Biochemist: How does a nanobody grip a surface where greasy side chains sit among charged ones? The target is a plasmid stabilization protein from Bacteroidota, and the site spans helices and strands.

Target sequence: MNFETSRQFDKMIFKIKDQSVKIRLKKIILRIAEAKNLNEIPNLTPIVGHPNYYRIKFGDYRVGISLEEDTIWFLYFGKRDESTYKKFP

Starting nanobody: QVQLQESGGGLVQAGGSLRLSCTYSGQVKRFYNMGWFRQAPGKERETVATIDWSGGSTQYADAVKGRFTISRDNAKDTVYLEMNSLKPEDTAVYYCASLFILSVSPEYDNWGQGTQVTVSS

The predicted pose of the binder on its target:
Amino acid sequence: MNFETSRQFDKMIFKIKDQSVKIRLKKIILRIAEAKNLNEIPNLTPIVGHPNYYRIKFGDYRVGISLEEDTIWFLYFGKRDESTYKKFP
Amino acid sequence: QVQLQESGGGLVQAGGSLRLSCTYSGQVKRFYNMGWFRQAPGKERETVATIDWSGGSTQYADAVKGRFTISRDNAKDTVYLEMNSLKPEDTAVYYCASLFILSVSPEYDNWGQGTQVTVSS
């Protein structure tokens, strides 16, 4: 399983200042990397109307991913209630 | 965690050039900042150069600026150190190291085995 990040995701994680958010997001990334399939990832749900797109929830935060062939793309990170939405999907 | 393997060290005359390579592997390898470090006998390990996970930001020790270039090729899972105008004081064991981008500690915590660089006068 290959892992890639979008430019949007990179910008979002670069801005993280909160240590607790960093610790939680690191654990989620590592858990996805160790999983044999997406069914092993807790709080992962498909996004209605967007095949192969998924959301992972923790606290007020969301991680958006897609699965394309053998590659998981990290596409989005942010708070659920944070402003007018950035494009994801 | 990321596995690191250095290569490209050796013996070279002063003024010469070497290119060190560090291959990194693992499930989340693209999420790591990378660096080259060195330790001469009887001295503490020191930073030589670092490069962030995207390849867009680099830093160099003053002693190597203008002579050494760090780069990374994520398609080949390799970080490079091009060393030019080598001096005897560059003689050391050179280490590749990585740090996960979301680590709370700034200390590099994953290291290769090292490769010897010896610069003769």

Structural biologist: It has to cover exposed hydrocarbon without stranding charges. Every structure and outcome here is a computed prediction, not a laboratory measurement. Residues are numbered sequentially along each chain, not by an antibody scheme. Each trial is compared with the parent, the best design so far.

Biochemist: How does Leu102→Met, in CDR3, look for binding?

Structural biologist: Poor; predicted binding deteriorates. The binder's Leu102 rests against target Lys22, Leu25 and Lys26, whose lysine stems offer hydrocarbon too. The methionine variant cannot be placed reliably, so I can only infer that a flexible, unbranched chain fits less well.

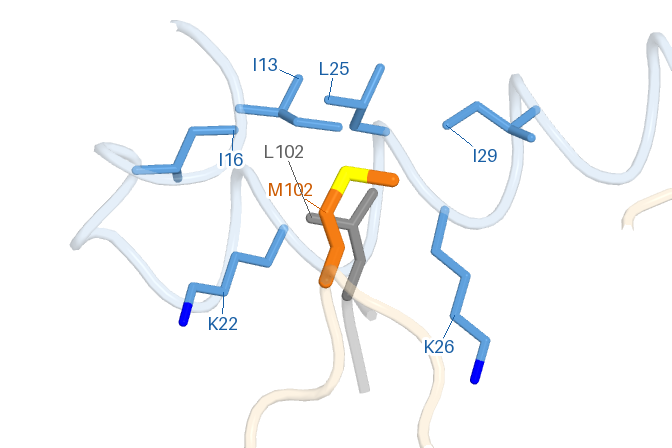
Leu102→Met near target Lys22, Leu25 and Lys26, with the old side chain gray, the new one orange and target residues blue. Here and below, any dashes link polar atoms that lie close in one sampled model; some don't hold up in repeat predictions, and the text doesn't count them.

Biochemist: Rate Arg30→Phe, in CDR1, as a modification.

Structural biologist: Harmful to binding, most likely. Arg30 touches target Glu4, hydrogen-bonds to Thr5 and forms a salt bridge with Asp10. Phenylalanine trades all that for contact with target Phe3, while the binder's Trp53 shifts from target Phe14 to Thr5. Leaving this polar patch without a hydrogen-bond donor probably costs more than the ring gains.

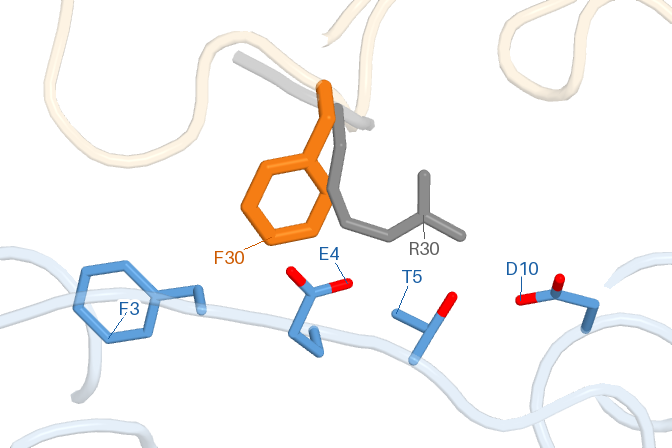
Arg30→Phe with target Phe3, Glu4, Thr5 and Asp10.

Biochemist: Does Val28→Ile/Ile101→His make the nanobody stickier?

Structural biologist: No, it is predicted to be less sticky. In the parent, CDR1's Val28 meets target Ala33 and CDR3's Ile101 meets target Ile13. The variant has no dependable placement. Polar histidine may suit Ile13 poorly, but either substitution could be responsible.

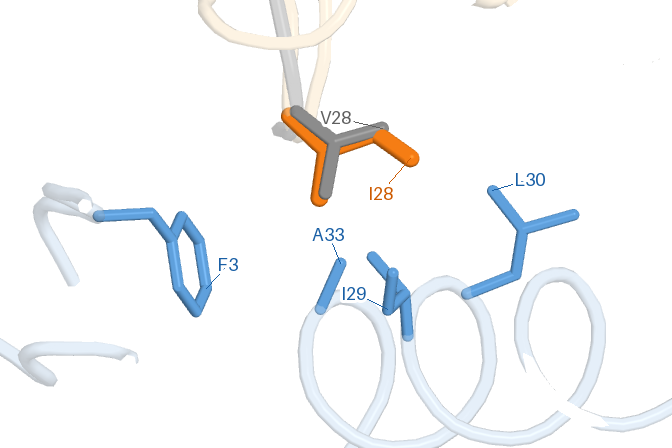
Val28→Ile with target Phe3, Ile29, Leu30 and Ala33.

Biochemist: Should Trp53→Lys, in CDR2, go into affinity maturation?

Structural biologist: Yes; it is predicted to boost binding. Tryptophan lies against target Asp10 and Phe14. Lysine gives up Phe14 but forms a salt bridge with Asp10 and a hydrogen bond to Thr5, and the binder's Val104 gains contact with target Lys22. An amine seems a better partner for that carboxylate than an indole. This becomes the parent.

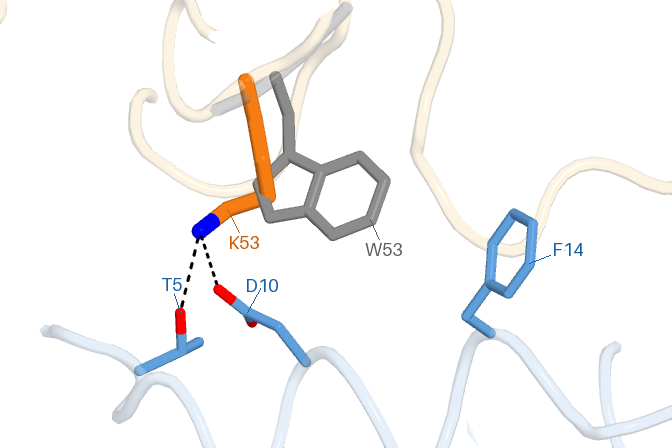
Trp53→Lys with target Thr5, Asp10 and Phe14.

Biochemist: How does Gln27→Leu/Arg30→Asn look in CDR1?

Structural biologist: Promising: predicted binding improves. Gln27 touches only target Phe3, whereas leucine also reaches Ala33 and Glu34. Arg30, which in this parent forms a salt bridge with target Glu4, gives way to an asparagine that hydrogen-bonds there. The binder's Phe31 gains target Glu4, though its Phe100 loses target Ile29. Broader nonpolar cover with a retained polar link may explain the gain, but I cannot divide the credit. Both substitutions carry forward.

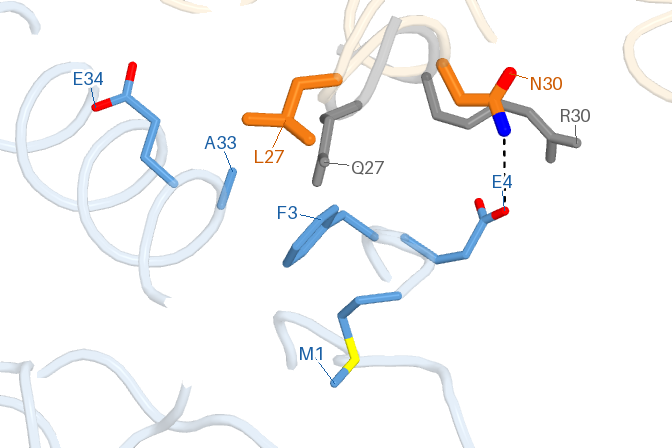
Gln27→Leu/Arg30→Asn with target Phe3, Glu4, Ala33 and Glu34.

Biochemist: Rate Ser54→Lys, in CDR2.

Structural biologist: Harmful, according to the prediction. Serine makes no lasting contact, while lysine hydrogen-bonds to target Thr5, including its backbone. Those added bonds don't explain the loss. Possibly the new amine sits too near the binder's Lys53, which already engages Thr5.

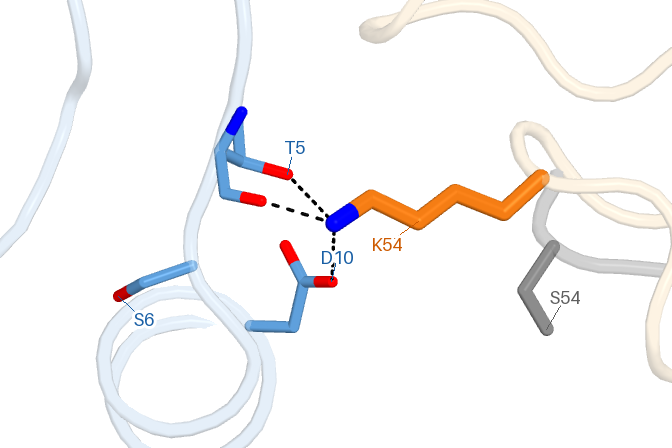
Ser54→Lys with target Thr5, Ser6 and Asp10.

Biochemist: Does Asp52→Leu/Ser54→Lys make it stickier?

Structural biologist: Yes, stickier in the model. Neither aspartate nor leucine at binder position 52 steadily touches the target, but Lys54 now lies along target Asp10, Lys11 and Phe14. Since Ser54→Lys alone loses ground, Asp52→Leu makes the difference in this pairing, perhaps by reshaping the loop or removing a charge that steers the lysine. Leu52 alone is untested. The pair joins the parent.

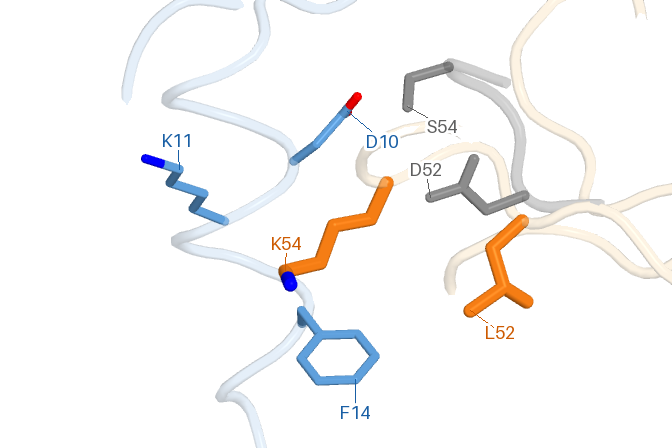
Asp52→Leu/Ser54→Lys with target Asp10, Lys11 and Phe14, the old binder overlaid on the new pose.

Biochemist: Should Leu102→Ile/Ser103→Pro be taken into maturation?

Structural biologist: No; it seems to undermine predicted binding severely. Leu102 now spans target Ile13, Lys22, Leu25 and Lys26, and isoleucine lets go of Lys26. Proline, like serine, only grazes target Lys22. The binder's Asp109 gains a salt bridge to target Lys26, and its Val104 swaps packing against target Gln19 for a backbone hydrogen bond, but its Lys54 leaves target Phe14. Isoleucine's branching or proline's rigidity could be distorting CDR3.

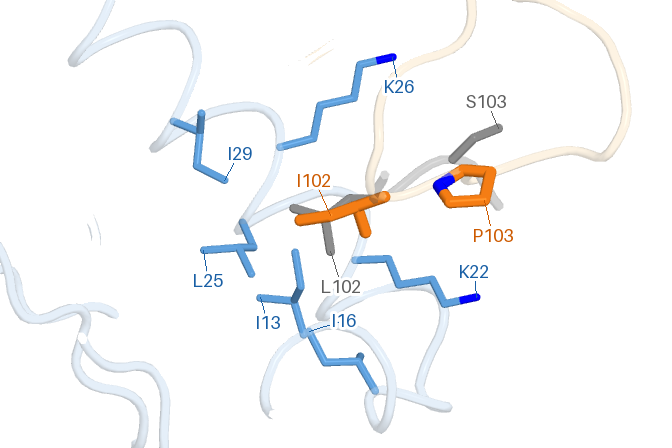
Leu102→Ile/Ser103→Pro with target Ile13, Lys22, Leu25 and Lys26.

Biochemist: How does Leu27→Phe look?

Structural biologist: Poor; modelled binding declines. Leucine here contacts target Ala33 and Glu34, while the ring reaches Phe3, Ile29, Leu30 and Ala33. The binder's Ser103 gains a hydrogen bond to target Lys26, but its Phe31 loses target Phe3, its Lys53 loses the bond to target Thr5, and its Leu102 loses target Ile13. The larger ring apparently wins local contact by unseating the rest.

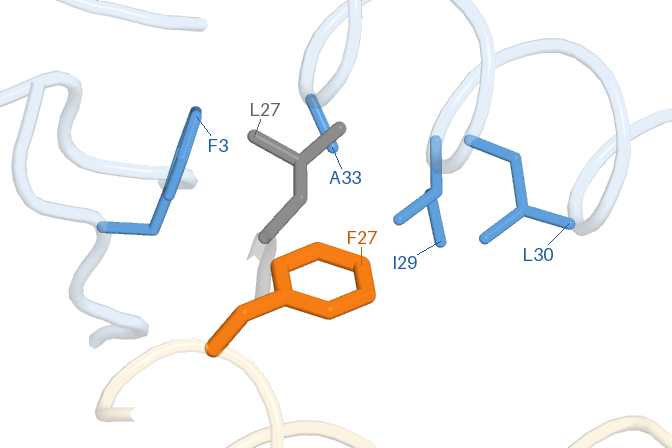
Leu27→Phe with target Phe3, Ile29, Leu30 and Ala33, the old binder overlaid on the new pose.

Biochemist: What is your rating of Leu102→Trp?

Structural biologist: Very harmful, most likely. No trustworthy arrangement emerges for the complex. I suspect the indole is too bulky for leucine's place among target Ile13, Lys22, Leu25 and Lys26, though methionine's setback suggests that shape matters as well as size.

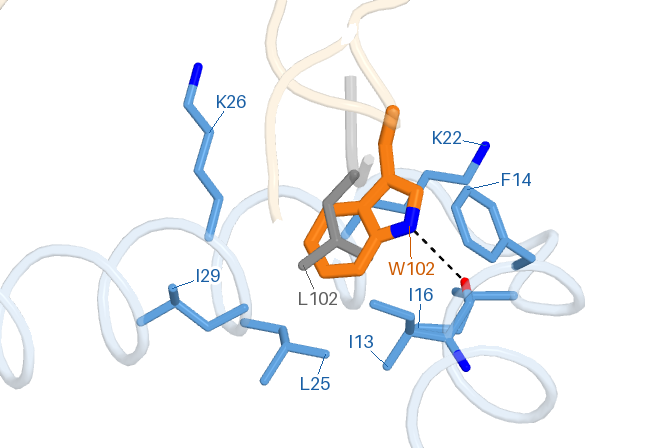
Leu102→Trp with target Ile13, Lys22, Leu25 and Lys26.

Biochemist: Is the nanobody stickier with Phe100→His/Leu102→Ile?

Structural biologist: No, it is expected to be far less sticky. Histidine still meets target Lys26, as Phe100 does, and isoleucine keeps leucine's partners. The binder's Ser103 adds a backbone hydrogen bond with target Lys22, while its Leu27 loses target Ala33 and its Lys54 loses target Phe14. These shifts hardly explain so large a drop. Ile102 appears in both this and an earlier steep decline, but never alone.

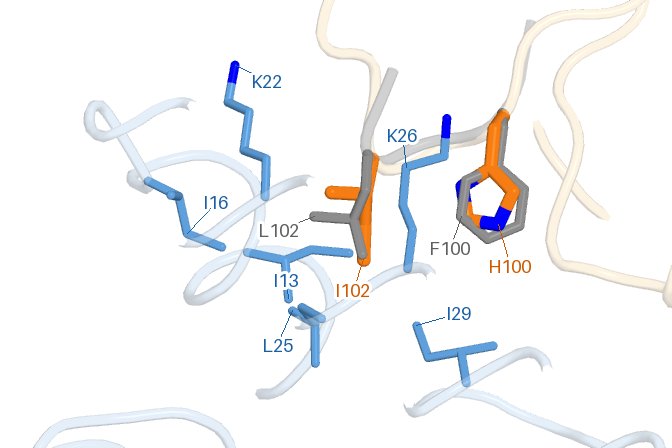
Phe100→His/Leu102→Ile with target Ile13, Lys22, Leu25 and Lys26.

Biochemist: Should Phe100→Leu/Leu102→Pro go forward?

Structural biologist: No; it looks set to weaken predicted binding greatly, and the model cannot settle on a binding mode. The pair removes the ring lying against target Lys26 and the leucine reaching target Ile13 and Leu25. Proline also constrains the backbone, but the two effects cannot be separated.

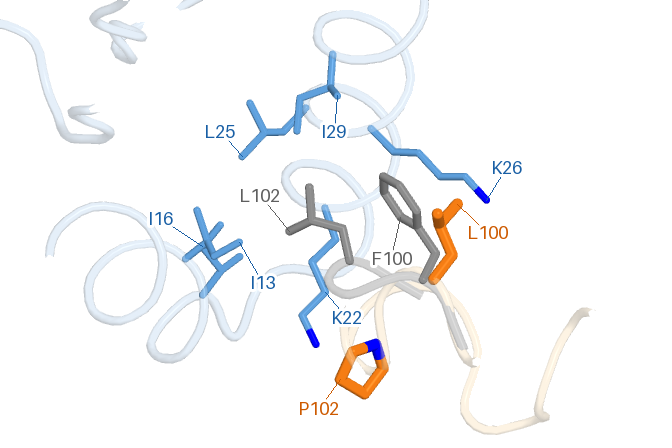
Phe100→Leu/Leu102→Pro with target Ile13, Leu25 and Lys26, the variant overlaid on the parent's pose.

Biochemist: How does Lys53→Arg/Phe100→Tyr look for binding?

Structural biologist: Very poor; predicted binding falls sharply. Arginine preserves the bonds to target Thr5 and Asp10, and tyrosine still contacts target Lys26. However, the binder's Lys54 leaves target Phe14 to bond with Thr5 and Asp10, recalling its position with Ser54→Lys alone. Binder Leu27 and Leu102 also lose target Ala33 and Lys22, respectively. Even conservative changes may shift the whole fit, though neither can be singled out.

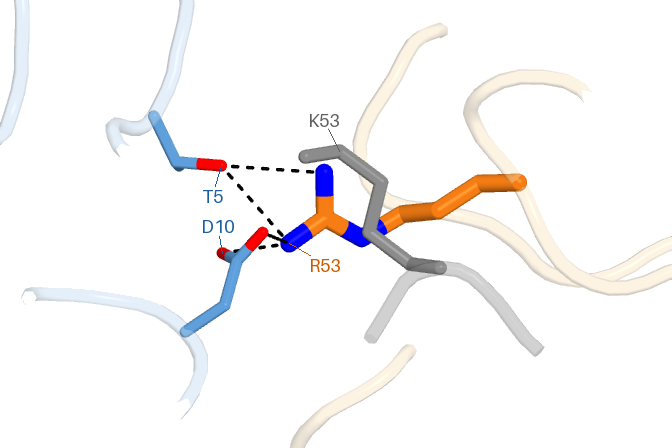
Lys53→Arg with target Thr5 and Asp10.

Biochemist: Rate Phe31→Leu, in CDR1.

Structural biologist: Harmful, the prediction suggests. Phe31 lies across target Phe3, Glu4, Thr5, Ile29 and Phe74, where strands meet a helix. Leucine keeps only Glu4 and Thr5. It is hydrophobic, but seemingly too small to reach the nonpolar partners.

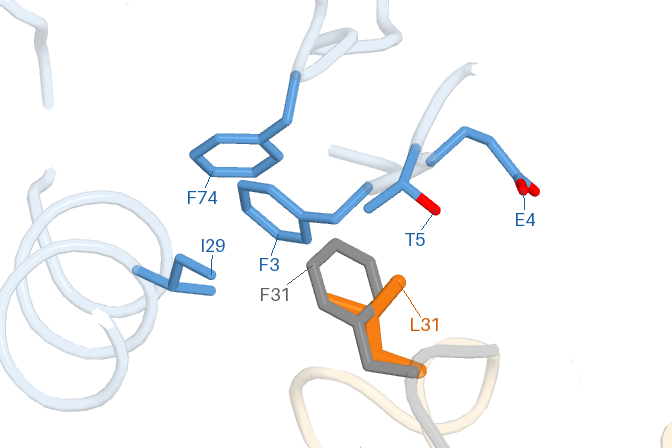
Phe31→Leu with target Phe3, Glu4, Thr5, Ile29 and Phe74.

Biochemist: Does Phe31→Asn make it stickier?

Structural biologist: No, far less sticky by prediction, and its placement is uncertain. A short polar amide would presumably cover target Phe3, Ile29 and Phe74 poorly, and those side chains offer it no hydrogen bonds.

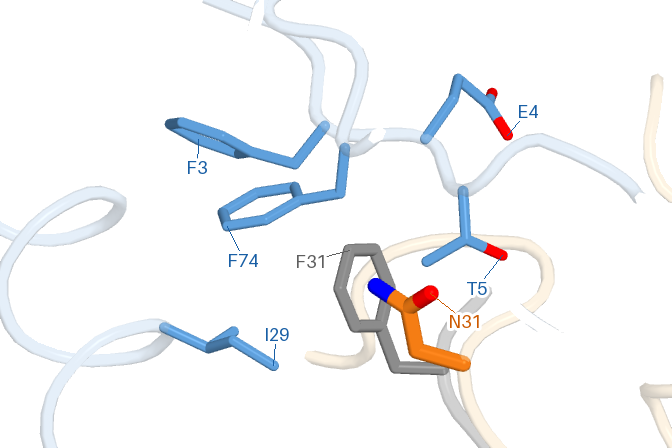
Phe31→Asn with target Phe3, Ile29 and Phe74, the variant overlaid on the parent's pose.

Biochemist: Does Phe31→Thr belong in the maturation round?

Structural biologist: No; it is expected to undermine binding badly, again with no reliable docking. Threonine's methyl is probably little substitute for a ring against target Phe3, Ile29 and Phe74. With leucine costing less than either polar residue, both reach and hydrophobicity appear to count.

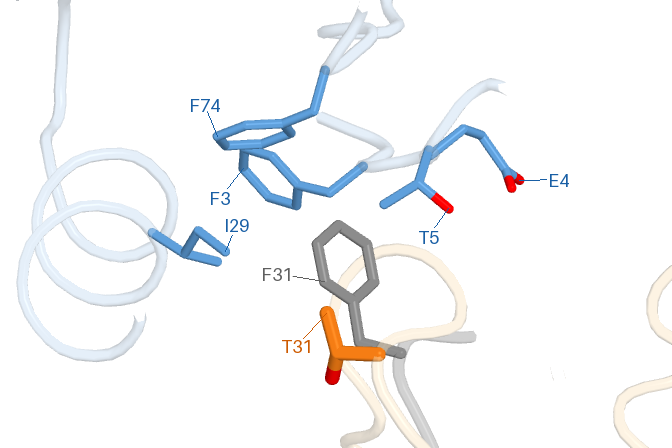
Phe31→Thr with target Phe3, Ile29 and Phe74, the variant overlaid on the parent's pose.

Biochemist: Which design comes out best overall?

Structural biologist: The one carrying Gln27→Leu/Arg30→Asn/Asp52→Leu/Trp53→Lys/Ser54→Lys. Its predicted binding is far better than the starting nanobody's, and its interface is modelled with confidence.

Final sequence: QVQLQESGGGLVQAGGSLRLSCTYSGLVKNFYNMGWFRQAPGKERETVATILKKGGSTQYADAVKGRFTISRDNAKDTVYLEMNSLKPEDTAVYYCASLFILSVSPEYDNWGQGTQVTVSS

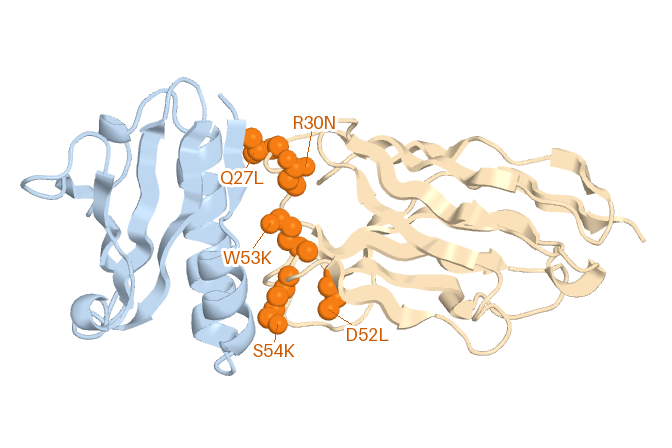
The whole final complex, with the target pale blue, the binder pale orange and side chains that differ from the start as orange spheres.

Biochemist: So what does this target want from a binder?

Structural biologist: The predictions favor well-fitted hydrophobic side chains with polar partners beside them. On the binder, keep Phe31 against target Phe3, Ile29 and Phe74, and Leu102 among target Ile13, Lys22, Leu25 and Lys26. Binder Phe100, Ile101 and Val104 extend that cover, though none is tested alone.

In CDR1, the favored pair is Leu27 beside target Ala33 and Asn30 hydrogen-bonding to target Glu4. In CDR2, it is Lys53 engaging target Thr5 and Asp10, with Lys54 lying toward target Phe14 when Leu52 accompanies it.

The predictions argue against phenylalanine at binder positions 27 or 30, smaller or polar residues at 31, replacing Leu102, and adding Lys54 while Asp52 remains. They also warn against accepting a new contact that unseats the existing ones.